Designing an antibody Fv against ribosomal protein uS11

The target is bacterial small ribosomal subunit protein uS11: MSSGVLNIQATFNNTIVTLADKDGNVIASSSSGSMGFKGTKKGTPFAASKVGDFIGEKAQAMGIKEVEAVIRGVGPGRESALRSFMGKGIEITAILDTTPVPHNGPKPKKRRRV

The starting Fv, numbered sequentially along each chain, is: VH: QVQLQQSGAELVKPGASVKLSCKASGYNIALYFMYWVKQRPGQGLEWIGEIFPFSDSTNFNEKFKSKATLTVDKSSSTAYMQLSSLTSEDSAVYYCTRQGGFQYWGQGTLVTVSA VL: DIQMTQSPASLSVSVGETVTITCRASENIFSNLAWYQQKQGKSPQLLVYAANNLADGVPSRFSGSGSGTQYSLKINSLQSEDFGSYYCQHYQVTPFTFGGGTKLEIK

In silico complex, binder last:
């Protein structure tokens, strides 16, 4: 197995990274919460980088050479996790952003000030 | 094969601006962080900043935040760095480098700021 | 910002000798460290990533080690093509600063 799928879910309160093979079988999964970060620190770029490092080490040990990255969420850790994972020498073949986005919704009205 | 081809040497006057280019071939420029690095003659390497073309997000060394602007034209697979308000301290070789997975470096662009 | 202190700044050695170059980070960088070689007039070339992984095509006489804040590059049985400048760089958190460099010269 030399290729896989890297899923990154990044919210303001957590970053979750899952490595799977091409058949969808989970090889490794971790989160900033499971790494011991608490509260708002779970959503930080630093916490995300530790999750990415951990999953990247697992990918490297398994002989994964390349992944397709699937990213969900707009939290501040999404790129930090990806960068840390890539730093283990694993190529990226595609990036898919699956973040749910409201389409053409009304904008919130501004509050009137006196 | 992956290649980063940088624009040619620049001779510019103090106070002017210059825009350096870095054309990527052999891979999809959108998938990887692109760093820019400065090296003054006879001196070490300084990290200027990065751009992630997938999201256009940038990060800079604070020293260069008001000096450098990073952009990418994905359709031409070309990264750009604009340096503004040039002084003699900006005379250097500037490199672009793809980071993540295998690393690749451009050949460098010499910028000389002279009155 | 994380500061990288690299030593020595220069080193004069003979072919066949073993050299060690060190980098100290001002805080833990969790092995997010690269080593580069730069020959005069050329772009830097990656030697080591993640503190101890050799880049493809790098001779096995090069090795990286360390963790936390202390890292080293070792060159066993120096060859004539190994002379040049060497830099460490962390990539833990931006800015990704370089060490000051080590110039390796023939004795």
């Amino acid at each position: 197995m030399s290729s896989g799928v890297l899923n990154i879910q990044a919210t303001f309160n957590n970053t979750i990274v899952t490595l799977a093979d091409k058949d969808g079988n989970v090889i490794a999964s971790s989160s900033s919460g499971s790494m011991g970060f608490k509260g708002t620190k779970k959503g930080t770029p630093f916490a995300a980088s530790k999750v990415g490092d951990f999953i990247g080490e697992k990918a490297q040990a398994m002989g994964i050479k390349e992944v397709e990255a699937v990213i969900r969420g707009v939290g501040p850790g999404r790129e930090s996790a990806l960068r840390s994972f890539m730093g283990k020498g694993i190529e990226i073949t595609a990036i898919l952003d699956t973040t749910p986005v409201p389409h053409n919704g009304p904008k919130p009205k501004k509050r009137r000030r006196v | 094969q992956v290649q980063l081809q940088q624009s040619g040497a620049e001779l510019v006057k103090p106070g002017a601006s210059v825009k350096l280019s870095c054309k990527a071939s052999g891979y999809n420029i959108a998938l990887y962080f692109m760093y820019w690095v400065k090296q003054r003659p006879g001196q070490g390497l300084e990290w200027i900043g990065e751009i992630f073309p997938f999201s256009d997000s940038t990060n800079f060394n604070e020293k260069f935040k008001s000096k450098a602007t990073l952009t990418v034209d994905k359709s031409s697979s070309t990264a750009y760095m604009q340096l503004s308000s040039l002084t003699s301290e900006d005379s250097a070789v500037y490199y672009c480098t793809r980071q993540g997975g295998f690393q690749y470096w451009g050949q460098g662009t010499l910028v000389t700021v002279s009155a | 910002d994380i500061q990288m202190t690299q030593s020595p700044a220069s080193l004069s050695v003979s072919v066949g000798e073993t050299v060690t170059i060190t980098c100290r980070a001002s805080e833990n960088i969790f092995s997010n460290l690269a080593w580069y070689q730069q020959k005069q007039g050329k772009s830097p070339q990656l030697l080591v990533y993640a503190a101890n992984n050799l880049a493809d095509g790098v001779p096995s006489r090069f090795s990286g080690s360390g963790s936390g804040t202390q890292y080293s590059l070792k060159i066993n049985s120096l060859q004539s093509e190994d002379f040049g400048s060497y830099y460490c760089q962390h990539y833990q958190v931006t800015p990704f600063t370089f060490g000051g460099g080590t110039k390796l010269e023939i004795k």

Every structure and every effect on binding here is computed by a model, not measured.

1. Per the model, heavy L31->A, E50->D and F54->L with light N53->T probably impair recognition of the target severely. In CDR-H1, alanine still reaches target I95 and picks up I92, but loses T93 and A94. Heavy D50 keeps the salt bridge to target R83, heavy L54 still meets I95, and light 53 stays marginal. Smaller side chains may cover the target's strand less well, but these modest shifts hardly explain so large a drop.

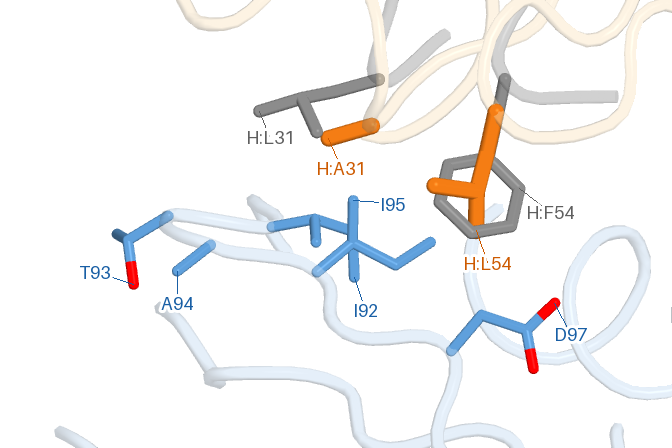
Heavy L31->A and F54->L beside target I92 to I95 and D97, with old side chains gray, new ones orange and target residues blue. Dashes in these pictures mark polar contacts in a single prediction; the text follows the consensus of the predictions, so the two can differ.

2. Heavy Y32->M, Y35->W, F52->M and F54->L: predicted binding deteriorates sharply versus the baseline. The model cannot place this mutant reliably, so we reason from the old contacts. Heavy Y32 lies against target M86 and I92 and hydrogen-bonds to E91 and the I92 backbone. Methionine has no hydroxyl to offer, and the CDR-H2 rings over target I95 disappear as well.

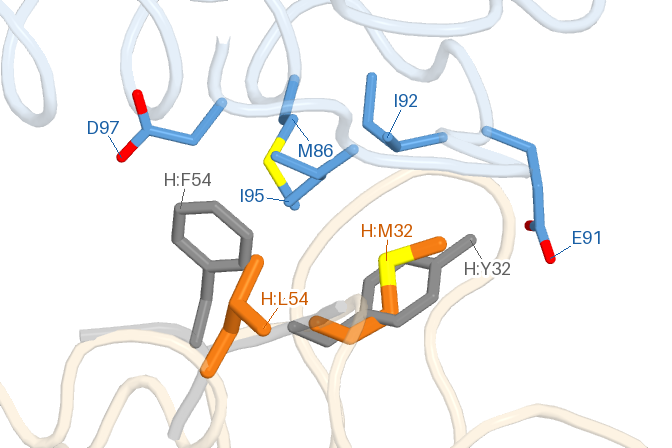
Heavy Y32->M and F54->L near target M86, E91, I92, I95 and D97.

3. Benchmarked against the baseline, the mutant with heavy L31->V and light Y49->P, T94->R and F96->Y ranks far lower for predicted binding. Its position on the target is uncertain. Proline removes a framework ring that rests on target K88, and arginine in CDR-L3 brings positive charge near target R83. Either could be costly.

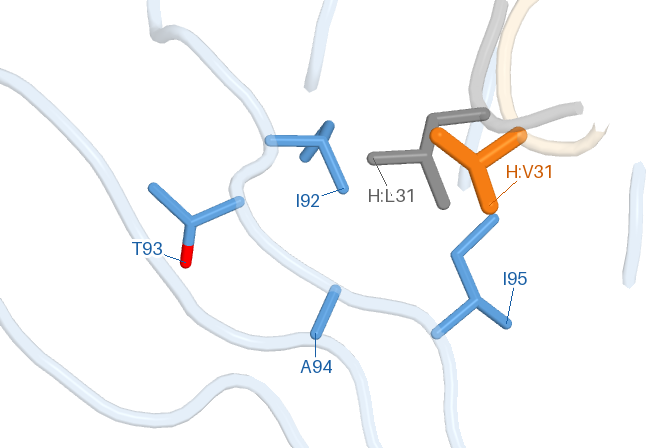
Heavy L31->V, overlaid on the baseline pose, beside target I92 to I95.

4. The model suggests that heavy F52->W, F54->R and F102->R with light N32->Q greatly weaken recognition. No dependable complex emerges. In the baseline, heavy F52 and F54 cover target I95, and F52 also reaches L82. Such a greasy patch plausibly suits phenylalanine better than a charged arginine. Light N32's hydrogen bond to target D53 is also at risk.

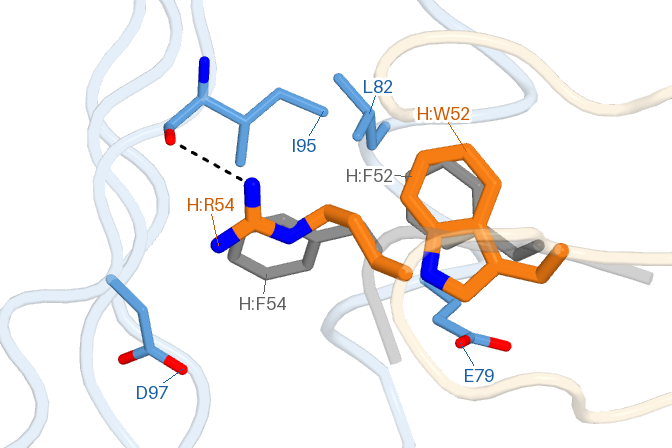
Heavy F52->W and F54->R near target E79, L82, I95 and D97.

5. Heavy S55->L, S57->L and N59->V with light N32->Y: modelled binding falls below the baseline. Both CDR-H2 serines hydrogen-bond to target E79, whereas the leucines only lean on it, probably leaving that acid short of polar partners. Light Y32 keeps the bond to target D53 and adds one to S49, but light Q92 loses its bond to target K50, and light Y49 leaves K88.

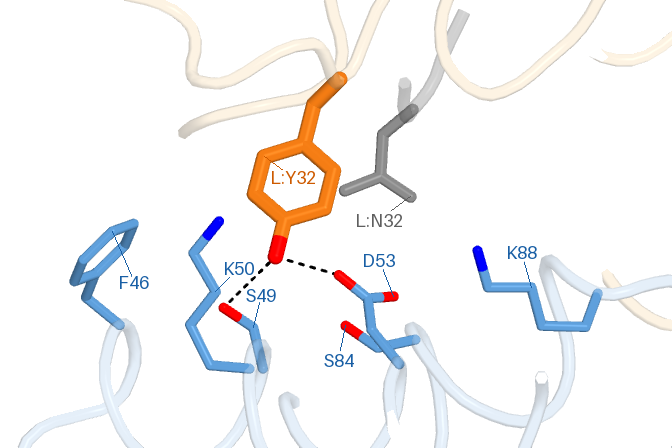
Light N32->Y among target F46, S49, K50, D53, S84 and K88.

6. Set against the baseline, the mutant with heavy L31->N and light Q92->D, V93->N and T94->L ranks higher for predicted binding. Heavy N31 stays against the target's strand and adds hydrogen bonds to the backbone of I92 and T93, something leucine's side chain cannot do. In CDR-L3, D92 turns a hydrogen bond with target K50 into a salt bridge, despite the nearby negative charge of target D53. Light L94 settles against target R83, N93 only grazes F46, and unchanged light Y91 now bonds to the target's G87 backbone. We cannot divide the credit, and all four changes enter the baseline.

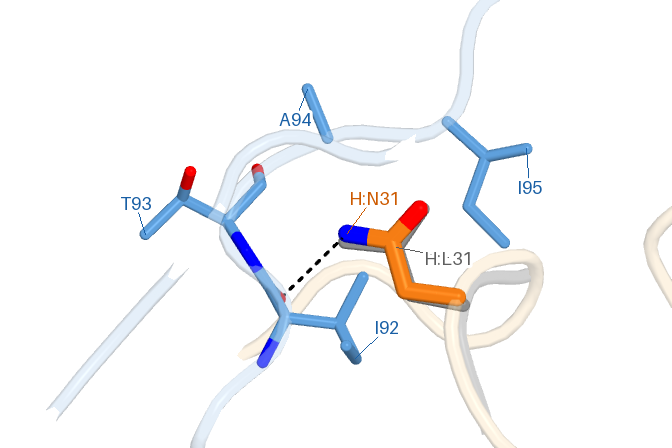
Heavy L31->N beside target I92, T93, A94 and I95.

7. Per the model, heavy Y32->F and F33->K with light N32->L and L94->I probably damage recognition badly. The docking is unresolved. Both changes at position 32 remove hydrogen-bonding groups, which served target E91 on the heavy side and D53 on the light. Lysine also puts a positive charge where heavy F33 lay against target R83 and M86.

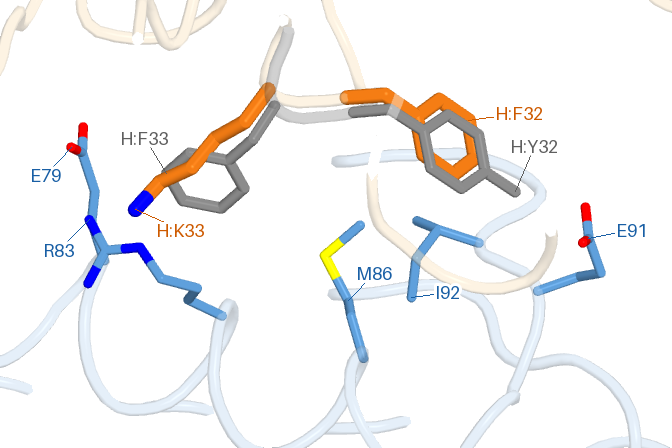
Heavy Y32->F and F33->K, overlaid on the baseline pose, near target E79, R83, M86, E91 and I92.

8. Heavy F33->L, S55->N and S57->D with light Y49->D: expected binding drops steeply from the baseline. We get no trustworthy pose. Aspartate at heavy 57 would face target E79, so repulsion may replace a hydrogen bond. The rings covering the target's helix, heavy F33 at R83 and light Y49 at K88, are gone too.

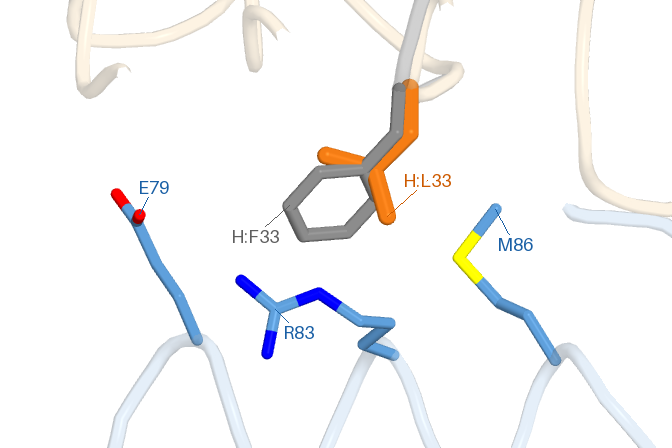
Heavy F33->L, overlaid on the baseline pose, beside target E79, R83 and M86.

9. Compared with the baseline, the mutant with heavy F33->W, F54->Y and S57->H and light Y91->D ranks much lower for predicted binding. The model finds no convincing placement. All three heavy changes add bulk at existing contacts and may crowd them, while light D91 gives up the tyrosine that touches and hydrogen-bonds to target G87.

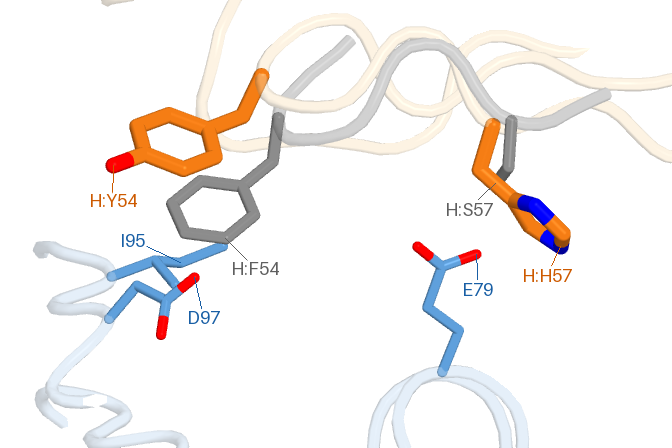
Heavy F54->Y and S57->H, overlaid on the baseline pose, near target E79, I95 and D97.

10. According to the model, heavy N31->L, Y32->F, F52->H and F54->Y probably impair recognition greatly. The binding geometry is uncertain. The first two changes strip the polar groups with which CDR-H1 grips the target's E91 to T93 loop. The other two add polarity over target I95, so the chemistry seems mismatched at both sites.

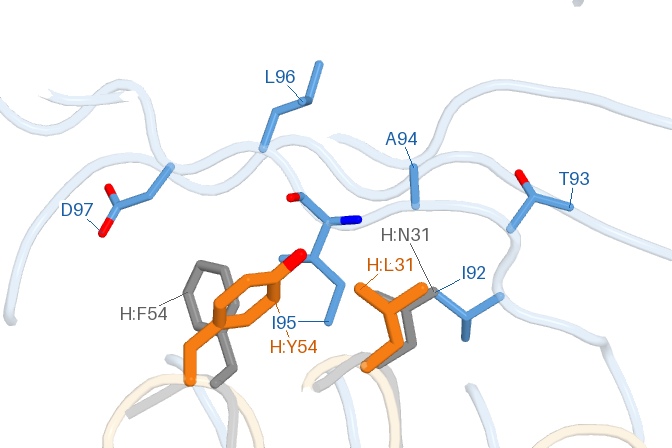
Heavy N31->L and F54->Y, overlaid on the baseline pose, along target I92 to D97.

11. Heavy Y35->R, G100->S and G101->L with light F30->L: computed binding deteriorates markedly versus the baseline. No pose is reliable. Heavy G101 makes a backbone hydrogen bond with target M86, which leucine might disturb. Arginine at heavy 35 would sit near the like-charged target R83, and light 30 loses its ring against target K50.

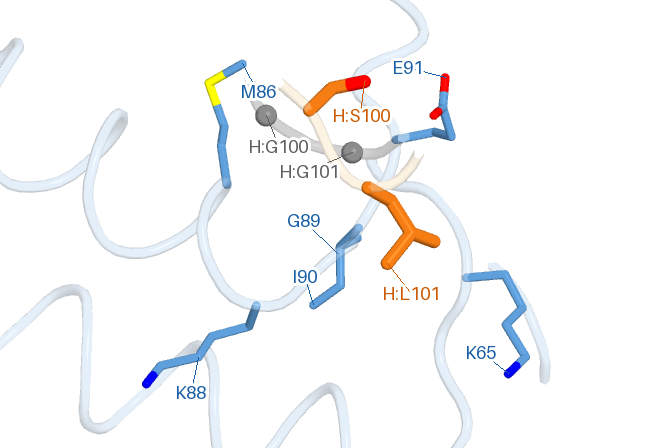
Heavy G100->S and G101->L, overlaid on the baseline pose, near target K65, M86 and K88 to E91.

12. Benchmarked against the baseline, the mutant with heavy Q99->D, G100->P, G101->N and Q103->K ranks higher for predicted binding. In CDR-H3, proline nestles against target R83, M86 and G87, where glycine hardly made contact, and it may stiffen the loop. Heavy K103 adds a salt bridge to target E91. Together these apparently outweigh the lost backbone bond from heavy 101 to target M86 and the negative charge that heavy D99 brings near E91. All four changes carry forward.

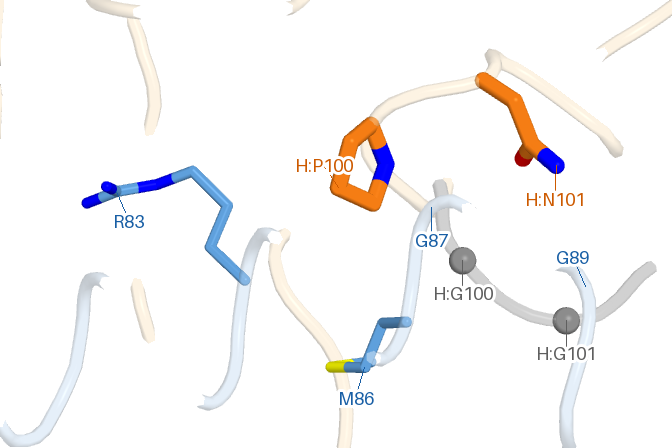
Heavy G100->P and G101->N beside target R83, M86, G87 and G89, with the old binder overlaid on the new pose.

13. Per the model, heavy Y35->W and F54->H with light F30->Y and Y91->L probably erode recognition severely. The complex is poorly defined. Leucine removes the light Y91 hydrogen bond to target G87, and histidine offers target I95 a smaller, more polar ring. Tryptophan could also crowd target R83.

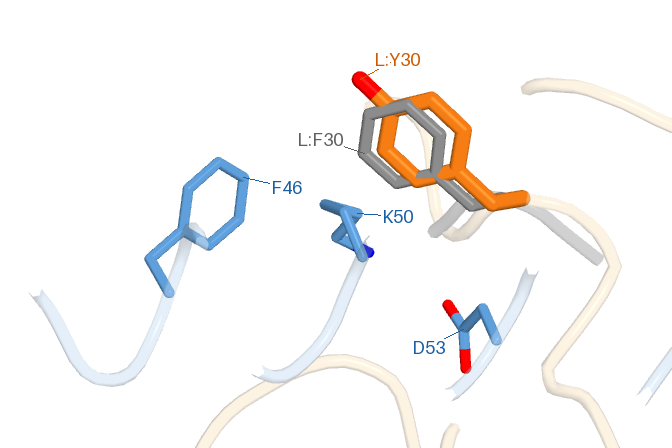
Light F30->Y beside target F46, K50 and D53.

14. Heavy Y35->H, F52->K, F54->Y and P100->R: predicted binding falls far below the baseline. The model settles on no clear arrangement. Lysine would bring charge to the hydrophobic target residues L82 and I95, and arginine replaces the compact proline next to target R83. Both look like poor matches.

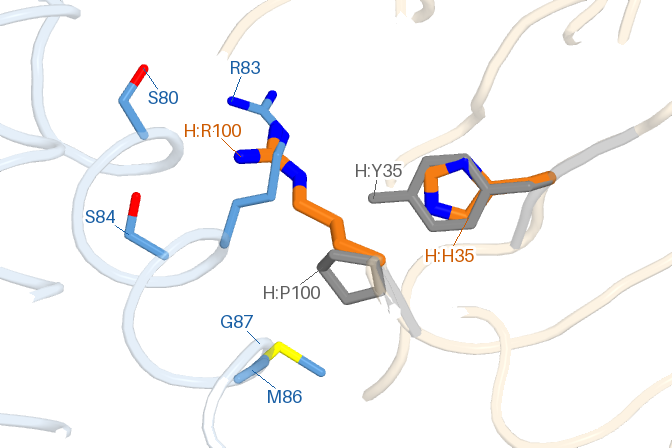
Heavy P100->R and Y35->H, overlaid on the baseline pose, near target S80, R83, S84, M86 and G87.

15. Relative to the baseline, the mutant with heavy Y35->R, F54->Q and P100->V and light Y49->L ranks far lower for predicted binding. Its placement is doubtful. Arginine again approaches target R83, and the rings against target I95 and K88 are removed. Every mutant that replaces heavy F54 fares much worse in the model, though none changes it alone.

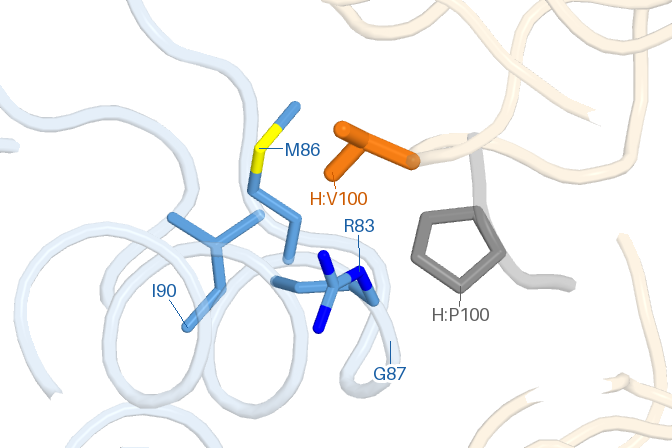
Heavy P100->V, overlaid on the baseline pose, near target R83, M86, G87 and I90.

16. Per the model, heavy M34->L, S55->Y and F102->M with light A55->G probably enhance recognition of the target. Heavy S55 offered just a hydrogen bond to target E79. Tyrosine spreads across target I71, R78, E79 and D97 and hydrogen-bonds to D97, bridging helix and strand. The other changed residues make no lasting contact, so tyrosine is the likeliest cause, although indirect effects remain possible. Heavy N31 loses its bond to target T93, and heavy P100 leaves M86. This mutant becomes the baseline.

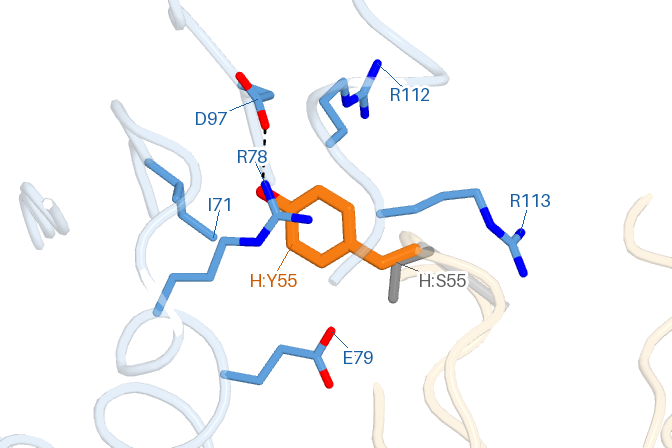
Heavy S55->Y among target I71, R78, E79, D97, R112 and R113.

17. Heavy Y55->N, D56->P and S57->D with light Y49->F: modelled binding deteriorates versus the baseline. Heavy N55 hydrogen-bonds to target E79 but gives up the tyrosine's broad footprint. Heavy D57 trades a hydrogen bond to E79 for a like-charge encounter. Those losses seem the likely explanation, since light F49 still rests on target K88 and heavy 56 stays out of contact.

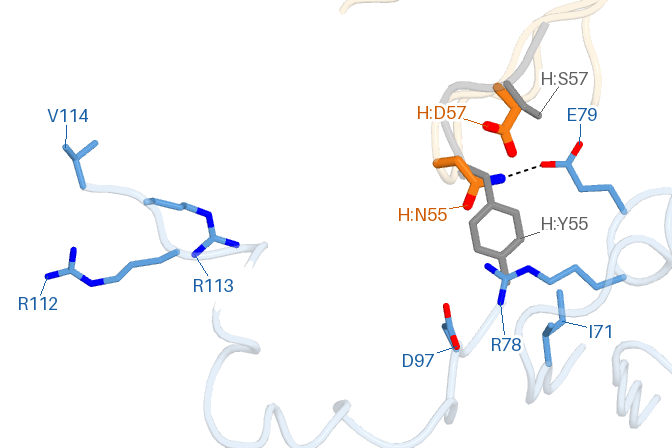
Heavy Y55->N and S57->D near target I71, R78, E79, D97 and R112 to V114.

18. Benchmarked against the baseline, the mutant with heavy Y55->R, D56->N and Y104->T and light D92->E ranks far lower for predicted binding. Heavy R55 forms a salt bridge with target E79, but it also presses against the positive R78 and no longer reaches I71 or D97. Light E92 keeps the bridge to target K50, and the other changes involve little contact. A new salt bridge apparently cannot repay the lost coverage and added repulsion.

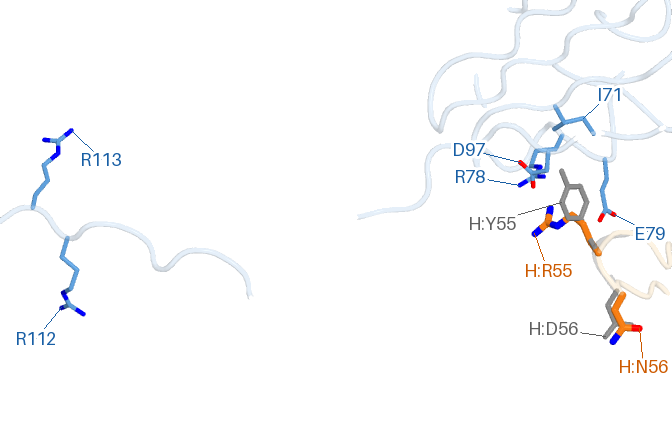
Heavy Y55->R and D56->N near target I71, R78, E79, D97, R112 and R113.

The best design is mutant 16, which includes the changes from mutants 6 and 12. It is predicted to bind far better than the start, with a confidently modelled interface.

Its sequence is: VH: QVQLQQSGAELVKPGASVKLSCKASGYNIANYFLYWVKQRPGQGLEWIGEIFPFYDSTNFNEKFKSKATLTVDKSSSTAYMQLSSLTSEDSAVYYCTRDPNMKYWGQGTLVTVSA VL: DIQMTQSPASLSVSVGETVTITCRASENIFSNLAWYQQKQGKSPQLLVYAANNLGDGVPSRFSGSGSGTQYSLKINSLQSEDFGSYYCQHYDNLPFTFGGGTKLEIK

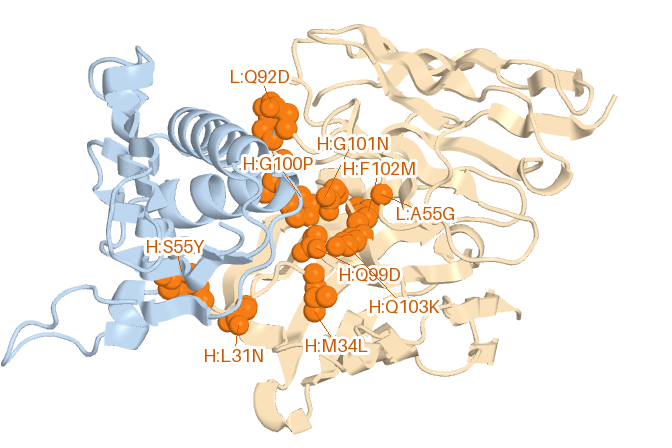
The final complex, with the target pale blue, the binder pale orange and side chains that differ from the start as orange spheres.

So what does this target want? Because changes always come in groups, our answers are inferences. The predictions favor aromatic cover for its helix and strand: heavy F33 over target R83 and M86, heavy F52 and F54 over I95, and heavy Y55 reaching I71 and D97. Light F30, Y49 and Y91 do similar work at target K50, K88 and G87, while heavy P100 and light L94 and F96 fit around R83.

They also favor well-placed polar partners: heavy N31 along the target's strand, heavy Y32 at target E91 and I92, heavy S57 at E79, and light N32 at D53. Salt bridges join heavy E50 to target R83, heavy R98 and K103 to E91, and light D92 to K50.

The predictions argue against replacing the heavy-chain rings at 32, 33, 35, 52 and 54, adding positive charge beside target R78 or R83, or putting an acid at heavy 57. Some like-charge neighbors are tolerated, as with light D92 and heavy D99, but both arrive in mutants that also gain a salt bridge and closer packing.